# Editing a nanobody against an S1 motif domain-containing protein

The target, an S1 motif domain-containing protein from a viral metagenome, had this sequence: MSLQNVFYPSIIDYIQELFPNEVNAHADINTILLEKVKNSIGDKCSKEGYIKKESIKLIDRSIGKIVSSHFNGNIIFNLKLEVDICNVTEGNIIKCKVAGINKVGIMCEKKPLIIVLSKIYHEHNLEKFESIQIGDIIDVEVICSRFEYNDNEINVVGKLLDI

The starting binder was this nanobody: QVQLVESGGGLVQAGGSLRLSCAASGRSISTYSMAWFRQAPGKEREFVAAVSYTGYTKYADSVKGRFTISRDNAKNTVFLQMNSLKPEDTAVYYCAATTFRPSLGNPEFREYWGQGTQVTVSS

Folding the sequences together gives this model.
Amino acid sequence: MSLQNVFYPSIIDYIQELFPNEVNAHADINTILLEKVKNSIGDKCSKEGYIKKESIKLIDRSIGKIVSSHFNGNIIFNLKLEVDICNVTEGNIIKCKVAGINKVGIMCEKKPLIIVLSKIYHEHNLEKFESIQIGDIIDVEVICSRFEYNDNEINVVGKLLDI
Amino acid sequence: QVQLVESGGGLVQAGGSLRLSCAASGRSISTYSMAWFRQAPGKEREFVAAVSYTGYTKYADSVKGRFTISRDNAKNTVFLQMNSLKPEDTAVYYCAATTFRPSLGNPEFREYWGQGTQVTVSS
């Protein structure tokens, strides 16, 4: 089954700290908190997947608490956020655009996914594999995905869909 | 069309340091993700460190904090600074290159390989 949207909504808890002068600004506290959160975790990978920056919504926040022991006067807010997260798993089928070809394989893009198809794993059907050109739209089956905290992309190993 | 030549290997005492160099020719490495792999006798080639063409770096857990990868696109060269060397770091070290950004740790995605340089760490 081909995935048109690789993002899904999720609710996460997040702790955001503000300096006292940031709290004293004329701007709405919720606006300041949301902008800091977007800059801190937006368009980056969390432990669970890539978080789309513009999807981040502040659902709820705590009353601020002063941190007496670390940064004098800093205020901590516990936030509940709705975010769109991208992660893909084995067997997912992704329609993507060929962005690069070299002697070891094909690289495709579907932001935030960077998908690589290895020539070695397509030796049974090398003729079809080598007919693919930059700019083609192809269907790829996910073998595995890899990312680490704060990565700005998800690395995917895929294979041509034989169906 | 990219040729990679490693240098800087040798024999070093445990706790010592070495700096490996990987000189590239044929094309500029400015569009390549560059990596170091190593292979000890009887073992599979394992990932050590990588630097993407945008400057993003990754390290194997076994070398984090001890090794630093860097690139100098003007000199078409990649470096691996190895500090606090241990006997288990003994291996042939290979430089590798790809135009692909993903999977920095997977050798199947490396287009070009050097011949390797021996690093031996004595106790």

Residues are numbered sequentially along each chain, without an antibody numbering scheme. Every structure and outcome here was computed, and none was measured.

The site lay mostly on the target's strands and nearby loops. It combined a hydrophobic patch, including M107, I114, V116 and V157, with polar N102 and a group of acidic residues, E109, E148, D151 and E153.

The nanobody met this surface mainly through CDR3, where F100 and F109 lay on the hydrophobic patch, R101 paired with target E153, and T99 and E111 hydrogen bonded to target N102. From CDR2, Y56 reached target D151, and K58 reached both D151 and E148. Each mutant was made from the best design so far, the parent, and compared with it.

1. P102G, in CDR3, made predicted binding stronger. The proline had rested against target I114, whereas the glycine only grazed target M107, I114, V116 and N155. Its neighbours gained contacts, however: binder R101 now packed against target E153, and binder S103 made a backbone hydrogen bond to target N155. Proline restricts the backbone and glycine frees it, so the edit may have let the loop settle more closely onto the target. This mutant became the parent.

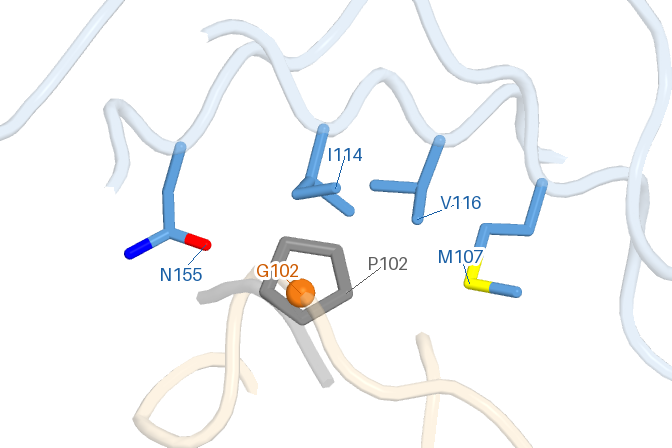
P102G beside target M107, I114, V116 and N155, with the old side chain in gray, the new one in orange and the target's residues in blue. In every panel, a dashed line is a polar contact in that particular model; the description keeps to bonds found in a majority of the models.

2. N106L, further along CDR3, left predicted binding essentially unchanged. The asparagine had only brushed target V157, and the leucine did the same. A hydrophobic side chain pays off when it is buried, and this one probably sat too far out. The backbone hydrogen bond from binder S103 to target N155 disappeared at no evident cost. The edit was not kept.

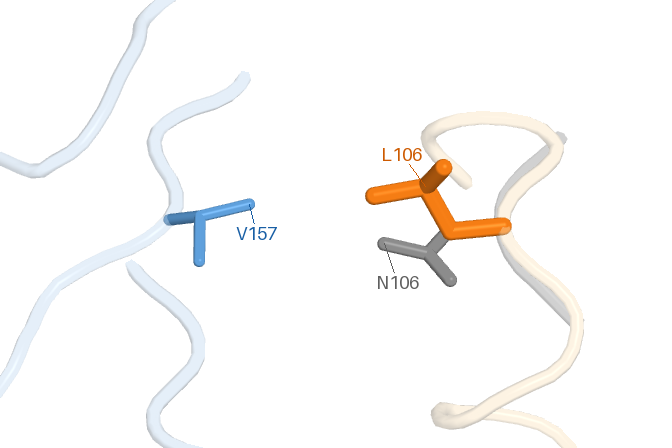
N106L shown with target V157.

3. F100Y was predicted to be severely damaging. In the parent, this CDR3 phenylalanine lay against target I101, N102, G105, I106, M107 and V116. The mutant could not be placed on the target with confidence, so its contacts were unknown. Tyrosine adds only a hydroxyl, which suggested a snug site with no room, or no hydrogen-bond partner, for a polar group at the tip of the ring. The phenylalanine stayed.

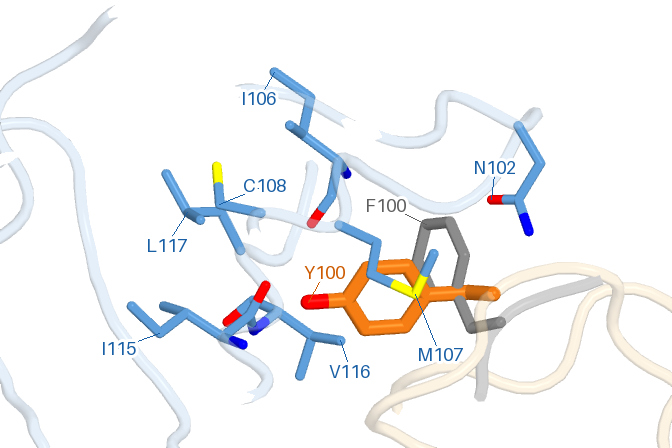
F100Y laid onto the parent's pose, among target N102, I106, M107, C108, I115, V116 and L117.

4. R101Y brought a large predicted loss. The parent's arginine formed salt bridges with target E109 and E153 and packed against I114 and E153. The tyrosine lay against target M107 and E109 and hydrogen bonded to E109, but it no longer engaged E153. A neutral hydroxyl was apparently a poor substitute for a positive charge between carboxylates, and the arginine was retained.

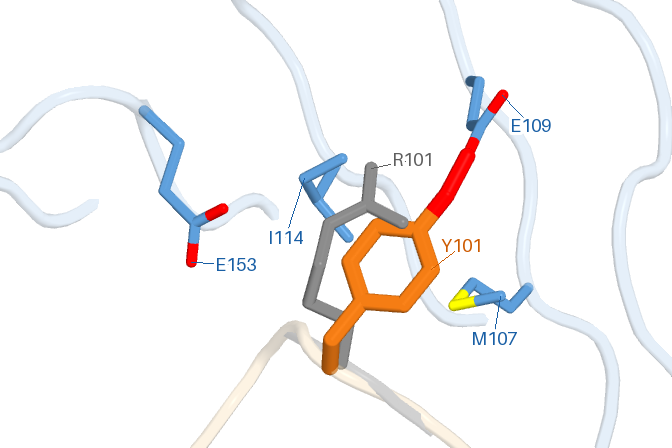
R101Y with target M107, E109, I114 and E153.

5. With S103G, predicted binding was improved. The serine had made a backbone hydrogen bond to target N155, while the glycine had only slight contact with target V116 and N155. The salt bridge from binder K58 to target D151 was lost as well, so the contacts did not explain the gain. Possibly a second glycine in a row let CDR3 turn with less strain. The edit was carried forward, and the parent was now P102G/S103G.

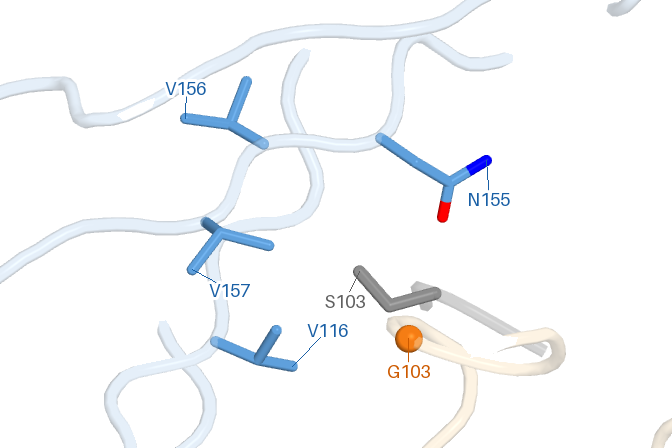
S103G near target V116, N155, V156 and V157.

6. R101Y, made in this new parent, again gave much lower predicted affinity. The tyrosine packed against target M107, E109 and I114 and hydrogen bonded to E109, but the arginine's salt bridges to E109 and E153 were gone. Binder Y56 also lost its hydrogen bond to target D151. Keeping contact with I114 was not enough, which pointed again to the missing charge. The mutant was set aside.

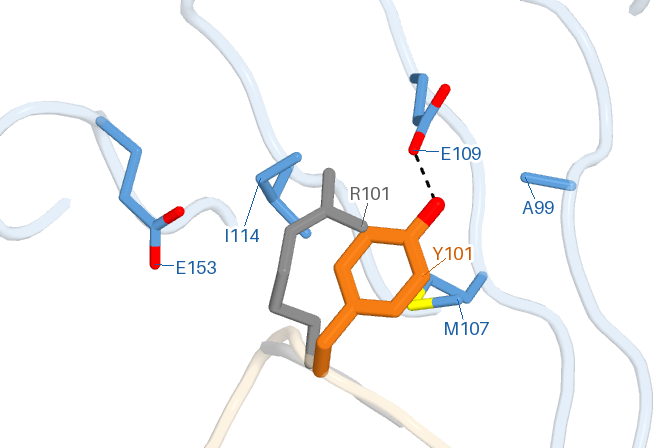
R101Y with target A99, M107, E109, I114 and E153.

7. N106L, also repeated in the new parent, was predicted to be tolerated, with no clear benefit. Leucine, like asparagine before it, merely skimmed target V157. Polar and hydrophobic side chains had now performed alike in both backgrounds, as expected of a position at the margin of an interface. The parent kept its asparagine.

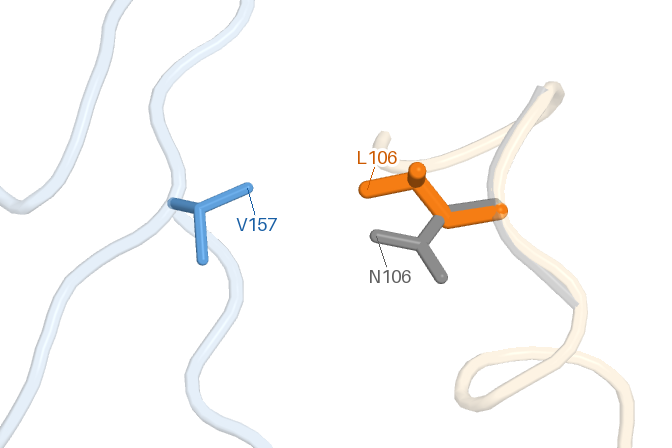
N106L next to target V157.

8. R101W made predicted binding far weaker. The tryptophan hydrogen bonded to target E153, but it replaced neither the arginine's salt bridges nor its packing on I114. Elsewhere, binder F100 lost its packing on target V116, and at target D151 the hydrogen bond from binder Y56 vanished while the salt bridge from K58 returned. The bulky, uncharged indole may have disturbed its neighbours as well as leaving the glutamates without a counter-charge. It was not adopted.

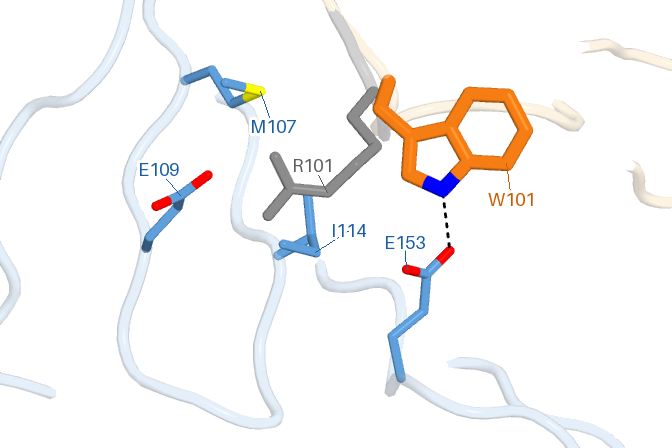
R101W among target M107, E109, I114 and E153.

9. T99S, in CDR3, made no real difference to predicted affinity. Threonine had hydrogen bonded to target N102, and serine preserved that bond. Both carry a hydroxyl at the same distance from the backbone, so the threonine's extra methyl group seemed to contribute little. The parent remained as it was.

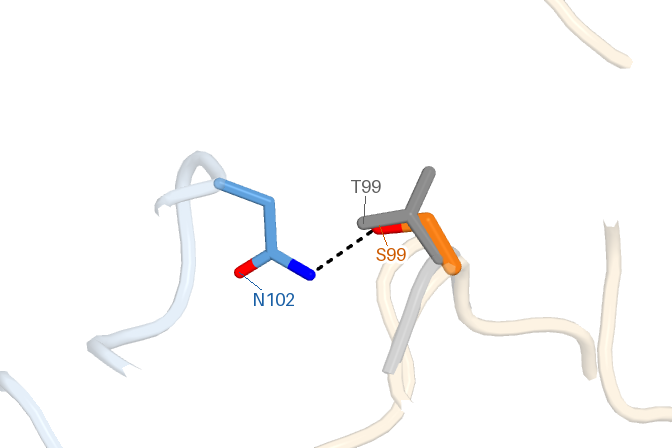
T99S beside target N102.

10. With R101H, predicted binding was sharply reduced. The histidine packed against target M107 and I114 but formed no salt bridge with E109 or E153. Histidine is shorter than arginine and mostly uncharged at neutral pH, so it probably offered neither the reach nor the charge. Binder K58 regained its salt bridge to target D151, which did not make up the difference, and the edit was dropped.

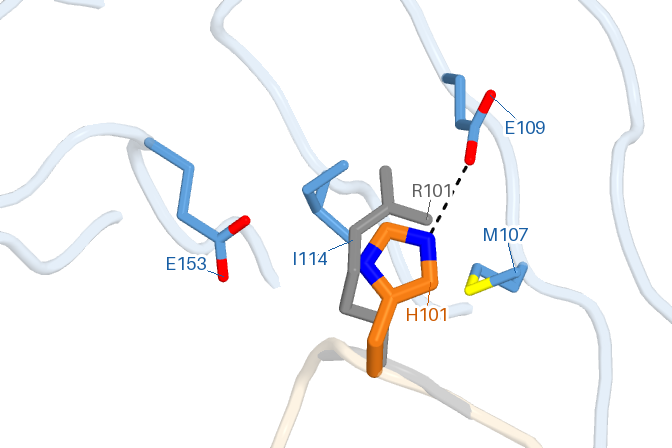
R101H with target M107, E109, I114 and E153.

11. F109A produced a large predicted loss. This CDR3 phenylalanine had covered target V116, L117, S118 and V157, and without it no reliable binding mode emerged. Alanine's methyl group cannot span the same surface, so the likely cause was the removal of a hydrophobic anchor. The parent kept the ring.

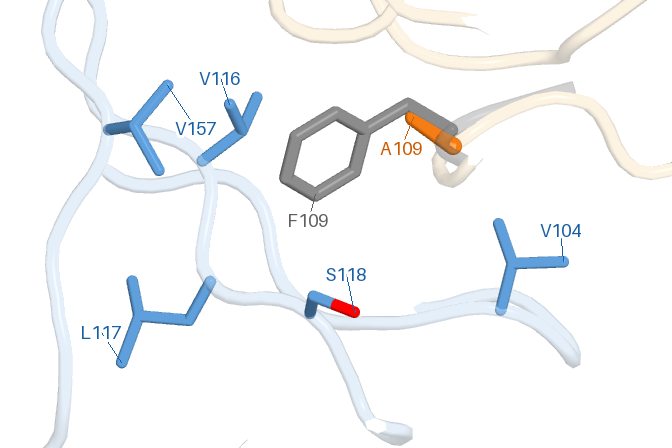
F109A laid onto the parent's pose, with target V104, V116, L117, S118 and V157.

12. T99L was predicted to be highly damaging. The threonine had hydrogen bonded to target N102, whereas the mutant's position on the target was too uncertain to read contacts from. Leucine lacks the hydroxyl and is also larger. Given that serine was tolerated, the position appeared to need a small side chain, a hydroxyl, or both. Threonine was retained.

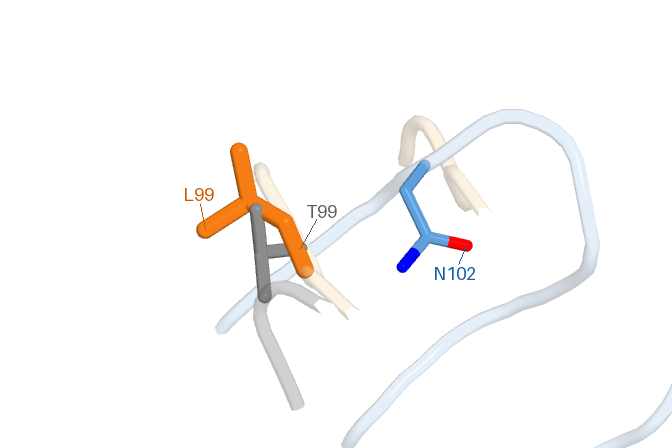
T99L laid onto the parent's pose, next to target N102.

13. For G102L, predicted affinity was much lower. The glycine had sat lightly against target M107, I114, V116 and N155, while the leucine only grazed E153 and N155 and found no hydrophobic partner. Binder R101 stopped packing against target E153, although binder K58 recovered its salt bridge to D151. Glycine had now outperformed both proline and leucine, suggesting that this spot needed flexibility or minimal bulk, perhaps to seat the adjacent arginine. The glycine stayed.

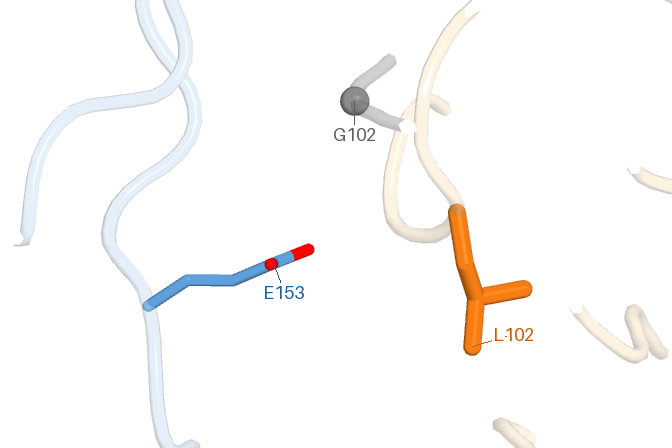
G102L near target E153, with the parent laid onto the mutant's pose.

14. R101V left predicted binding far weaker. The arginine had bridged target E109 and E153 and lain along I114, but the valine mutant yielded no trustworthy arrangement of the complex. Valine is short and nonpolar, and presumably could not serve either glutamate. Like the other replacements at this position, it was discarded.

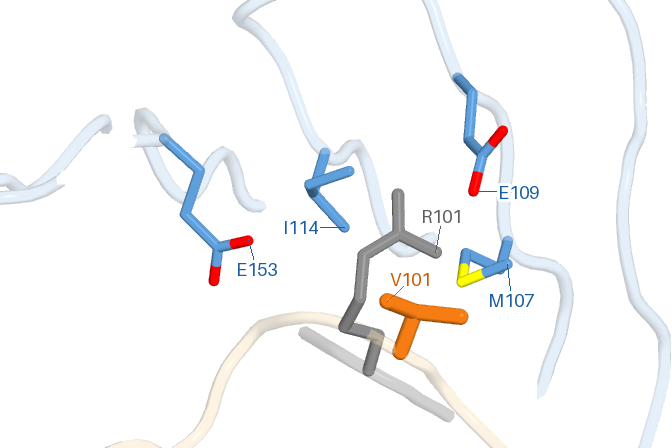
R101V with target M107, E109, I114 and E153.

15. F109E caused a steep predicted loss. The phenylalanine had packed on target V116, L117, S118 and V157, and the mutant could not be modelled there with confidence. Burying a carboxylate against valines would be costly, but alanine had also fared very badly, so losing the ring may have been explanation enough. The edit was not kept.

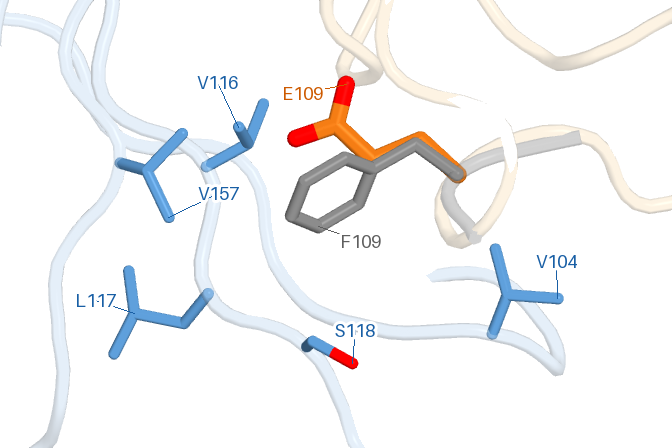
F109E laid onto the parent's pose, with target V104, V116, L117, S118 and V157.

The best design overall was P102G/S103G. Its predicted binding was far stronger than that of the starting nanobody, and its interface was modelled with moderate confidence.

Its sequence was: QVQLVESGGGLVQAGGSLRLSCAASGRSISTYSMAWFRQAPGKEREFVAAVSYTGYTKYADSVKGRFTISRDNAKNTVFLQMNSLKPEDTAVYYCAATTFRGGLGNPEFREYWGQGTQVTVSS

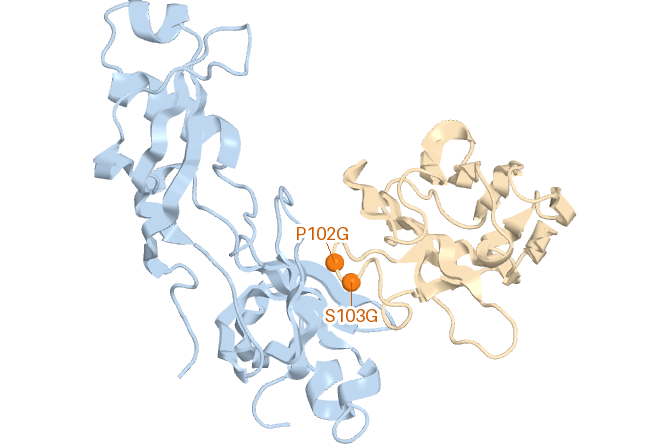
The final complex, with the target in pale blue, the binder in pale orange and the positions that differ from the start as orange spheres.

For this target, the predictions favored a CDR3 built around F100, R101 and F109. Binder position 100 needed phenylalanine against the surface around target G105, M107 and V116, and position 109 needed its large hydrophobic ring over target V116, S118 and V157. Position 101 needed arginine's long, positive side chain to pair with target E109 and E153.

Around these anchors, the models preferred glycine at binder positions 102 and 103, and threonine or serine at 99 to hydrogen bond with target N102. Binder position 106 accepted asparagine or leucine alike. Binder Y56, T98 and E111 also made hydrogen bonds in the final model, but were never edited, so their importance remained untested.

The changes to avoid, according to the predictions, were bulk without a hydroxyl at binder position 99, a hydroxyl on the ring at 100, an uncharged residue at 101, a bulky or rigid residue at 102, and a small or acidic one at 109.